User: How does a binder grip a helix whose greasy side chains lie scattered among charged ones, many of them acidic? That is the problem at this site on a DUF305 domain-containing protein from Pseudomonadota.

The target sequence is: MPLRYTIVPAALLLSAAGPHAQPPGPFYSEMDTAMSRMMAQMHVEPTGDVDRDFVRMMVPHHQGAIEMAVAQLKYGKDPVLKRIAQEIIIEQREEIDVMKMAVGDPLPPSNPVPTQQRKSNP

The starting minibinder, 70 residues long, is: SNMDEMEENMKLTIELLSEDDQKIAAKVKDKLMKKVRKEHPKGDDSEETRKDLVKALRPFNKAARKLLRK

Predicted starting complex, target first:
């Protein structure tokens, strides 16, 4: 039955529906998850070593940005934004690796470790 | 280990490429990682190992980004 389009009382719309009152779609759920994980992991106990504290904060920041870029690849339509998302993934993954190597992360024991094997393809 | 983590990151980068480019990039990854593992058989976290891993990673990622832009 067409309802004559008169059902939009502004007060009801405002009281029921901030844009986030409904379960978010998969893009927004993945963005919220990435942001929440990133912010929780960036809250590190300072050690006083600025270089290591920078890496400890920036690694999870970059990991969250990568997850957000993956969400753009999954659900986005714009080819320019998809290409930017792909470049974010590659660039920030490289920066994570370089930052970890600059400060000696990840940290197996400082003693020599026996040759590590790949899990499935040595 | 840093070598295993680096190789996994290269694999993830490869997944972003077209199917034809994935085959090319996988061969480049295998060649680069084989060289680094041969030069550093202990797989330690020495400064020399880290430098060689960065030397392999940066040009690989730069080439991958160039392939995405074509």
């Amino acid at each position: 039955m067409p309802l004559r389009y008169t059902i939009v009382p502004a007060a009801l719309l405002l009281s029921a529906a901030g844009p986030h009152a409904q379960p978010p779609g998969p893009f927004y759920s993945e963005m919220d998850t990435a942001m929440s994980r990133m912010m929780a992991q960036m809250h590190v106990e300072p050690t006083g070593d600025v270089d290591r504290d920078f890496v400890r904060m920036m690694v999870p920041h970059h990991q969250g940005a990568i997850e957000m870029a993956v969400a753009q690849l999954k659900y986005g339509k714009d080819p320019v934004l998809k290409r930017i998302a792909q470049e974010i993934i590659i660039e920030q993954r490289e920066e994570i690796d370089v930052m970890k190597m600059a400060v000696g992360d990840p940290l197996p024991p400082s003693n020599p470790v026996p040759t590590q094997q790949r899990k499935s393809n040595p | 280990s840093n070598m295993d983590e680096m190789e996994e990151n290269m694999k993830l980068t490869i997944e972003l490429l077209s199917e034809d480019d994935q085959k090319i990039a996988a061969k480049v990854k295998d060649k680069l990682m084989k060289k680094v593992r041969k030069e550093h058989p202990k797989g330690d976290d020495s400064e020399e190992t880290r430098k060689d891993l960065v030397k392999a990673l940066r040009p690989f990622n730069k080439a991958a980004r160039k392939l995405l832009r074509k």

Expert: It lays its first and third helices against that mixed surface. Every structure and binding effect described here is computed, not measured. Each mutant is built from and compared with the reference, the best design so far, and its edits carry forward only if it ranks better.

User: What do M6W and R50Y do?

Expert: The binder's Met6, in helix 1, and Arg50, in helix 3, both rest on target Met101. The mutant ranks worse and has no reliable pose. Two aromatic rings may crowd that methionine, though their effects cannot be separated.

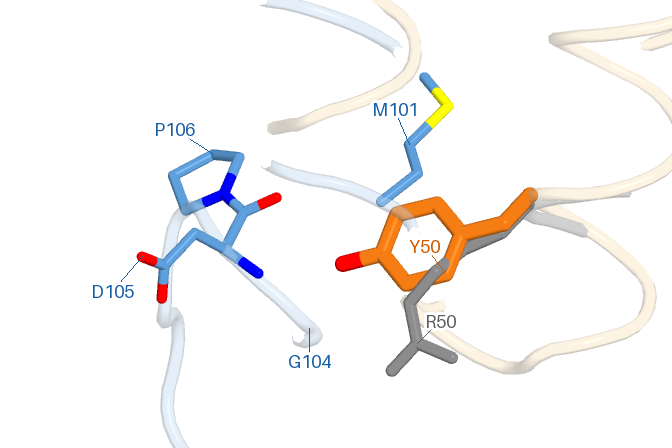
R50Y overlaid on the reference pose, with the old side chain gray, the new one orange, and target Met101, Gly104, Asp105 and Pro106 blue. Here and below, any dashes link polar atoms that lie close in one sampled model; only those that persist from model to model count as bonds in the text.

User: And T13I with R50E?

Expert: Thr13 in helix 1 touches target Ile90, while Arg50 meets target Met101. This pair ranks far worse, and its placement is uncertain. Reversing a positive charge near an acidic surface could be costly, as could enlarging the threonine.

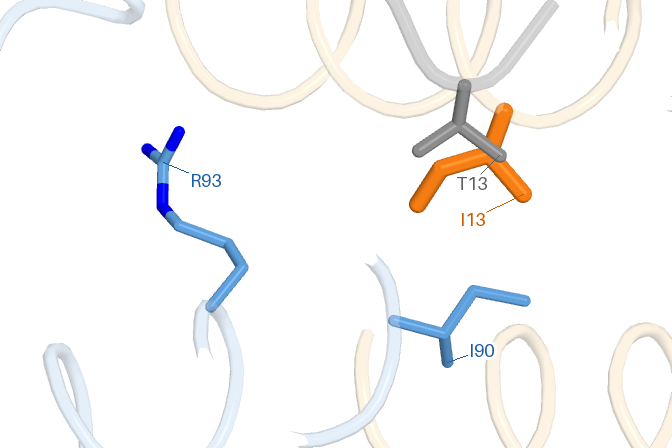
T13I beside target Ile90 and Arg93.

User: What about E7D with T13M?

Expert: Glu7 in helix 1 has no lasting target contact, and Thr13 lies on target Ile90. The mutant ranks far worse, with no dependable pose. Limited room at position 13 would fit both methionine and isoleucine, but neither edit appears alone.

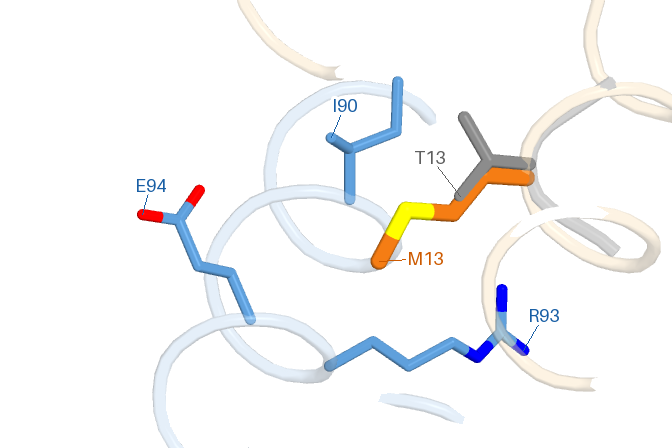
T13M overlaid on the reference pose, near target Ile90, Arg93 and Glu94.

User: How do E7W and L16K fare?

Expert: Unlike Glu7, Leu16 in helix 1 is closely engaged, nestling against target Gln86, Ile89 and Ile90, with a backbone hydrogen bond to Gln86. The ranking is far worse. No clear pose emerges, plausibly because lysine brings a charge onto two isoleucines that cannot replace its surrounding water.

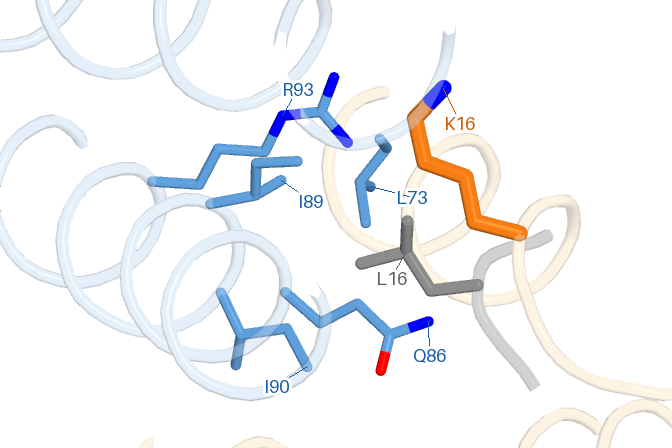
L16K among target Leu73, Gln86, Ile89 and Ile90.

User: What happens with P41H and N61M?

Expert: Pro41 sits in a binder loop without a steady partner; Asn61 in helix 3 touches target Ile90 and hydrogen-bonds to Glu94. Together the edits rank worse. The pose is unresolved, but methionine's inability to donate that hydrogen bond may matter.

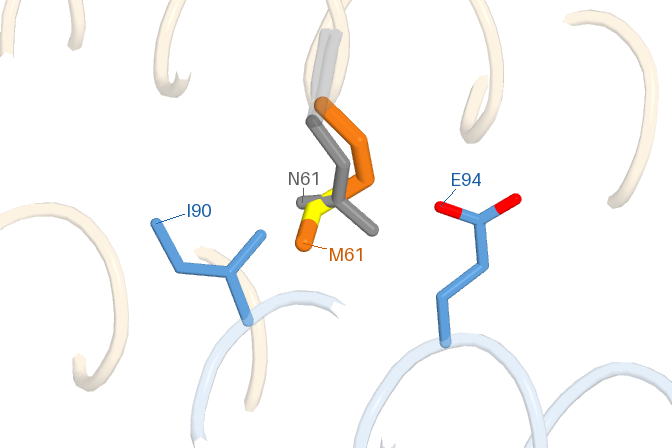
N61M overlaid on the reference pose, beside target Ile90 and Glu94.

User: And V54I with N61T?

Expert: Val54 in helix 3 covers target Val98 and Met101, and Asn61 spans target Ile90 and Glu94. This mutant ranks about the same, so the reference stays. Both new residues keep those contacts, including the hydrogen bond to Glu94, suggesting that similar chemistry is enough here.

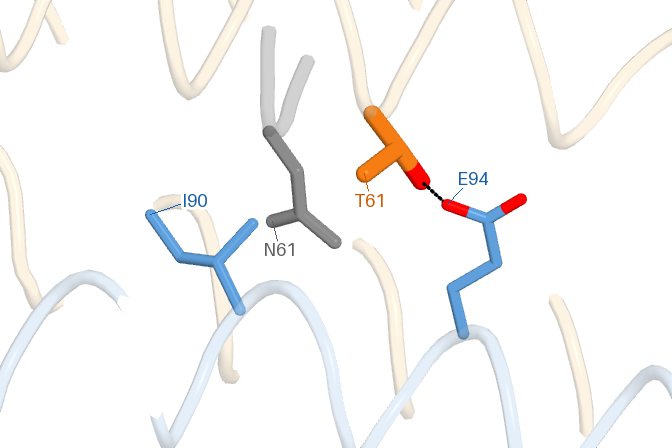
N61T beside target Ile90 and Glu94.

User: What does M6V do alone?

Expert: Met6 leans on target Met101. With valine the design ranks better and becomes the reference. Val6 only grazes target Asp97 and Leu107, while binder Glu5 gains contact with Leu107. A compact side chain may let helix 1 settle more comfortably, which would also fit the tryptophan result.

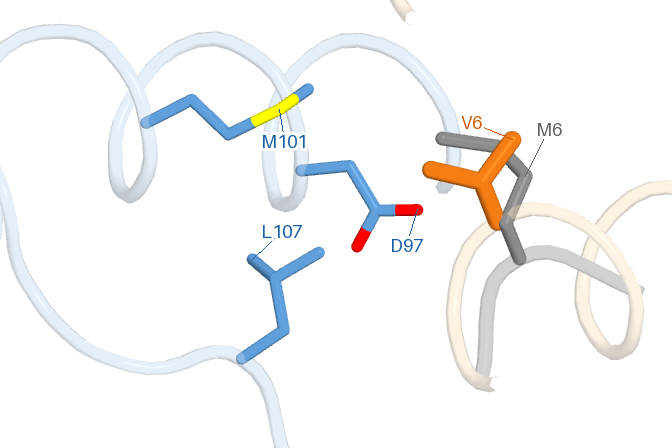
M6V near target Asp97, Met101 and Leu107.

User: How about E5Q with S46T?

Expert: Glu5 in helix 1 lies against target Leu107 and Pro108; Ser46, in a binder loop, has no regular partner. The pair ranks worse. Gln5 keeps those contacts and Thr46 adds none, but binder Asn9 and Arg58 lose their packing on target Arg93 and Glu94, respectively. Which edit is responsible is unclear.

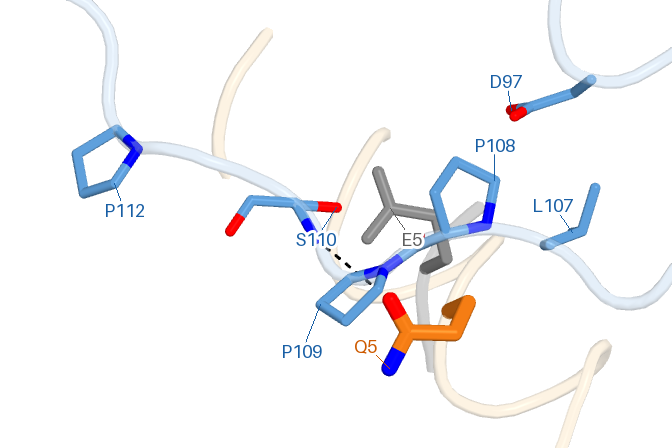
E5Q near target Asp97, Leu107 and Pro108.

User: What comes of D4Q and L16R?

Expert: Asp4 in helix 1 just brushes target Ser110, and Leu16 covers target Gln86, Ile89 and Ile90. This one ranks far worse. Gln4 has no stable contact, and Arg16 misses Ile90; elsewhere, new hydrogen bonds come with lost packing. As with lysine, a charge at position 16 probably suits this greasy patch poorly.

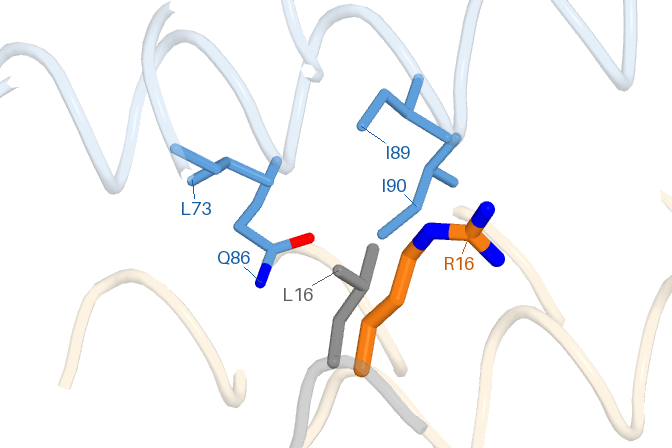
L16R among target Leu73, Gln86, Ile89 and Ile90.

User: And N9Y with L12Y?

Expert: Both helix 1 residues rest on target Arg93, and Asn9 also hydrogen-bonds to target Asp97. The double tyrosine ranks far worse and cannot be placed reliably. The rings may be too bulky to preserve that close polar contact.

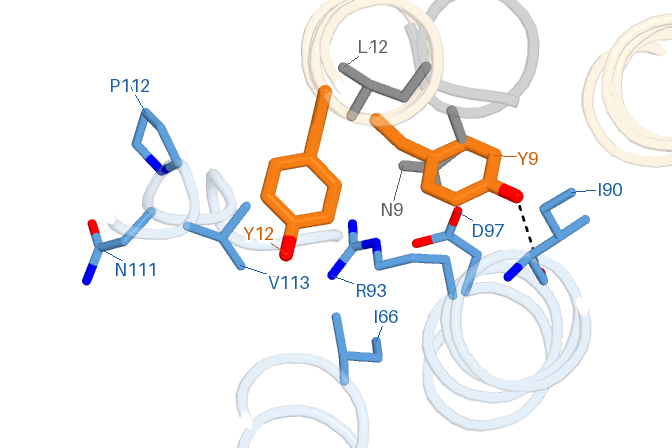
N9Y and L12Y near target Ile90, Arg93 and Asp97.

User: What if E5Q comes with P59K?

Expert: Glu5 touches target Leu107 and Pro108, whereas Pro59 in helix 3 has no persistent contact. The mutant ranks better, and both edits enter the reference. Gln5 skims target Asp97 and Lys100, Lys59 stays unengaged, and binder Asn2 trades target Leu107 for Met101. Since E5Q ranks worse alongside S46T, removing a helix-disrupting proline is a plausible explanation, though P59K is never isolated.

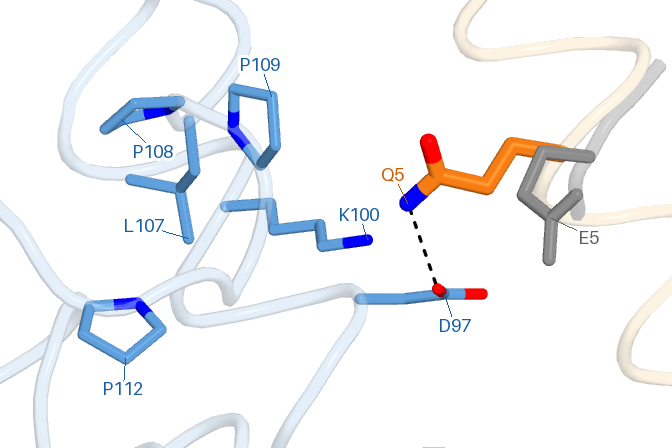
E5Q near target Asp97, Lys100, Leu107 and Pro108.

User: How do L16A and L68H compare?

Expert: Leu16 covers target Ile89 and Ile90. Leu68 in helix 3 meets target Gln86 and has a backbone hydrogen bond to Arg83. The result ranks far worse, without a trustworthy pose. Alanine probably leaves the isoleucines poorly covered, and histidine may add its own cost.

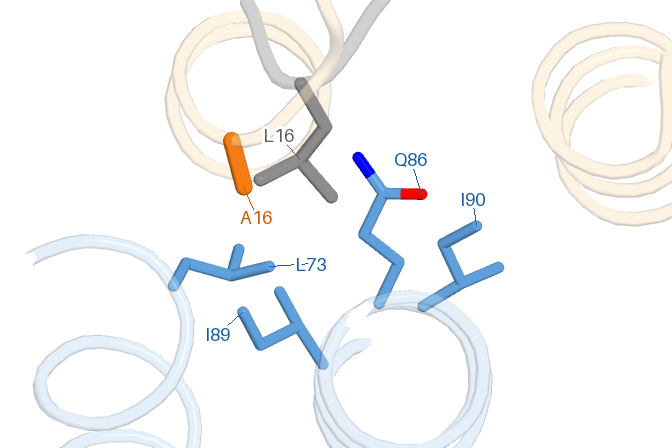
L16A among target Leu73, Gln86, Ile89 and Ile90.

User: What about N2Y and R65K?

Expert: Asn2, at the start of helix 1, touches target Met101; Arg65 in helix 3 only brushes target Glu87, Ile90, Glu91 and Glu94. The pair ranks better and becomes the reference. Tyr2 lies over target Met101 and Gly104 and hydrogen-bonds to the Asp105 backbone. Lys65 packs along target Glu87, Ile90 and Glu91, forming a salt bridge with Glu91. Either end of the interface could supply the gain.

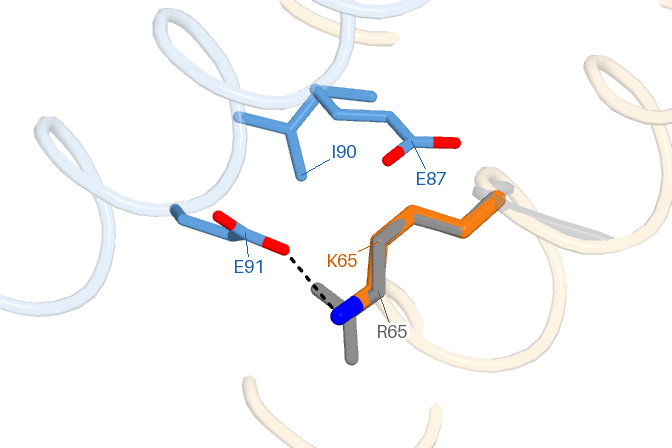
R65K beside target Glu87, Ile90 and Glu91, with the previous binder overlaid on the new pose.

User: What does L57K do?

Expert: Leu57 in helix 3 sits against target Glu94. Lysine ranks far worse, leaving no credible pose. Despite the nearby acid, the position may be too enclosed for a charge: glutamate also has a nonpolar stem, which leucine can cover.

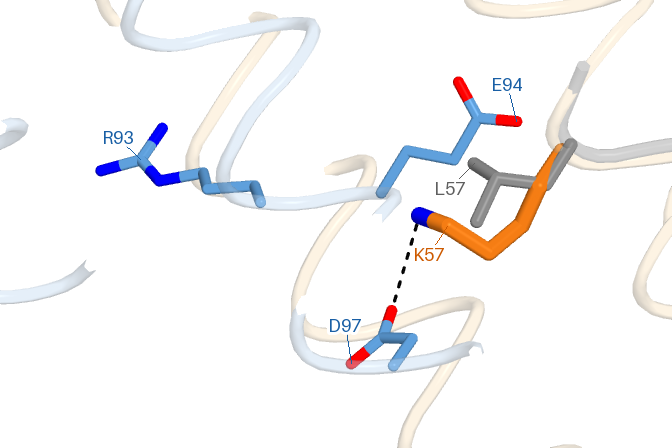
L57K near target Arg93, Glu94 and Asp97.

User: And Y2S with L57N?

Expert: Tyr2 engages target Met101, Gly104 and Asp105, while Leu57 meets target Glu94. These edits rank far worse. Ser2 scarcely reaches target Leu107, Asn57 hydrogen-bonds to target Asp97, and binder Val6 loses its contact with Met101. The new bond apparently cannot repay the lost packing.

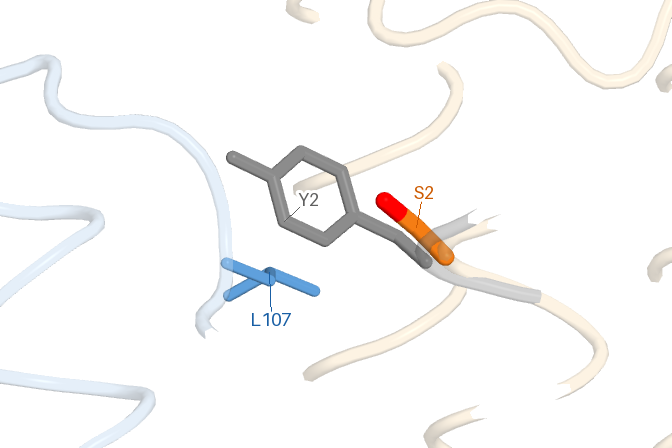
Y2S near target Leu107, with the reference binder overlaid on the new pose.

User: How does N9S fare?

Expert: Asn9 fits against target Arg93 and Asp97, hydrogen-bonding to Asp97 and the Arg93 backbone. Serine ranks worse. Of those contacts it retains only the Asp97 bond, so it seems too short to bridge both residues, and packing gained elsewhere does not compensate.

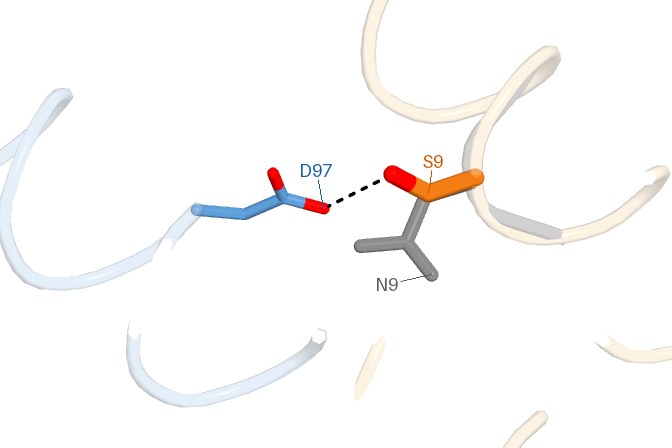
N9S beside target Asp97, with the reference binder overlaid on the new pose.

User: What happens with Y2D and T13V?

Expert: Tyr2 holds target Met101 and the following loop; Thr13 touches target Ile90 and now hydrogen-bonds to Arg93. The mutant ranks far worse. The binder shifts, Asp2 meets target Leu107, and Val13 keeps Ile90 without the hydrogen bond. Losing the ring, the threonine hydroxyl or both could explain it.

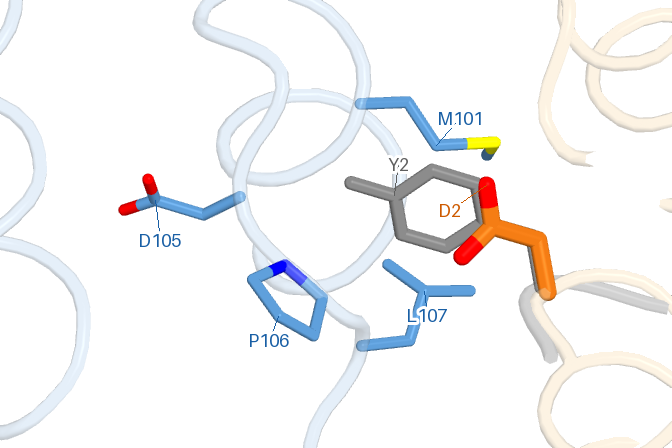
Y2D near target Met101, Asp105 and Leu107, with the reference binder overlaid on the new pose.

User: And L57E?

Expert: This replaces the leucine lying on target Glu94, and it ranks worse. Glu57 still touches Glu94 but puts its charge close to target Asp97, and several helix 1 contacts slip. Repulsion may contribute, yet lysine's larger penalty suggests that the position favors a nonpolar side chain over either charge.

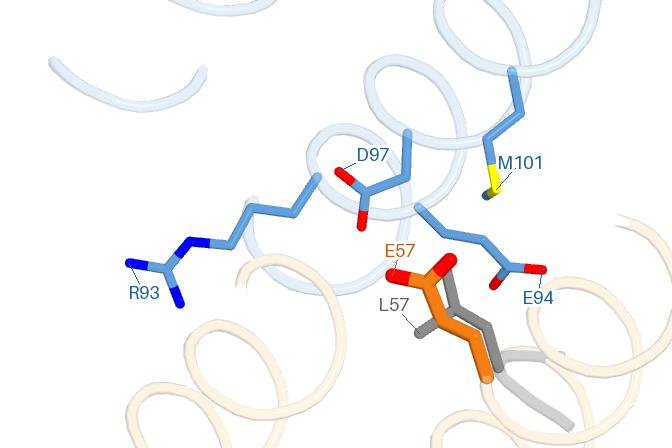
L57E among target Arg93, Glu94, Asp97 and Met101.

User: What about L68K?

Expert: Leu68 rests on target Gln86. The lysine mutant ranks worse. Lys68 finds no steady partner, and although binder Leu16 and Arg69 now pack against Gln86, Leu16 loses its backbone hydrogen bond there and its contact with target Ile90. Leu68 may help seat this end of the binder.

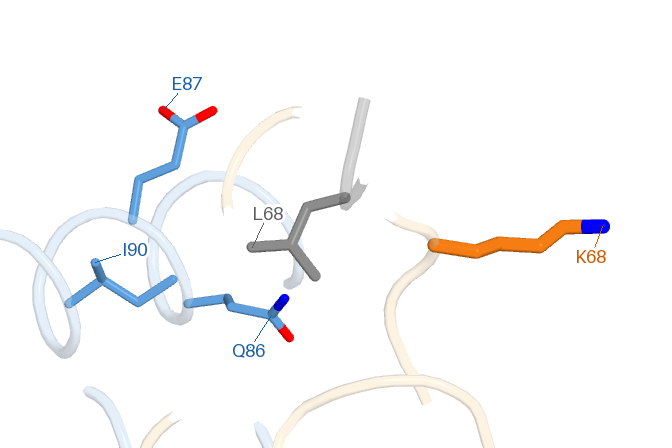
L68K near target Gln86, Glu87 and Ile90.

User: Which design ranks best overall, and what does this target want?

Expert: The design carrying N2Y, E5Q, M6V, P59K and R65K ranks far better than the start and has a confidently predicted interface.

Its sequence is: SYMDQVEENMKLTIELLSEDDQKIAAKVKDKLMKKVRKEHPKGDDSEETRKDLVKALRKFNKAAKKLLRK

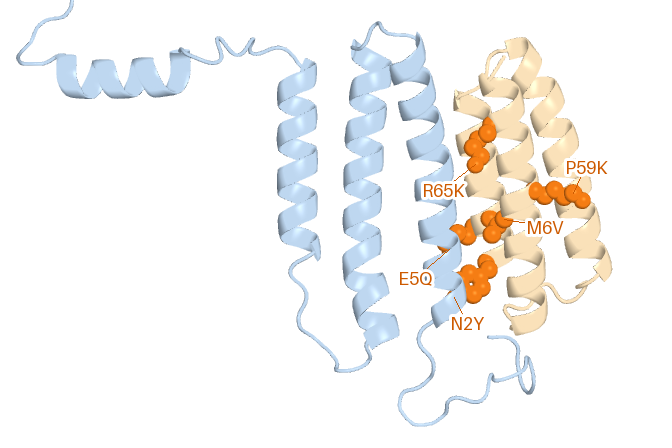
The whole complex, with the target pale blue, the binder pale orange and side chains that differ from the start as orange spheres.

The predictions favor nonpolar cover along the target helix: binder Leu16 on Ile89 and Ile90, Leu57 on Glu94 and Leu68 on Gln86. Binder Leu12 rests on target Arg93, and valine or isoleucine at position 54 covers target Val98. Around target Met101, they favor a compact Val6 beside the binder's Arg50, Leu53 and Tyr2, which also reaches the adjoining loop.

Favored polar contacts come from binder Asn9 to target Arg93 and Asp97, Thr13 to Arg93, and asparagine or threonine at position 61 to Glu94. Binder Arg58 and Lys65 supply salt bridges to target Glu94 and Glu91, respectively.

Single edits argue against either charge at binder position 57, lysine at 68 and serine at 9. With less certainty, paired edits argue against charging or shrinking Leu16, adding bulk at 6, 9, 12 or 13, swapping Tyr2 for a small polar residue, and leaving a proline within helix 3.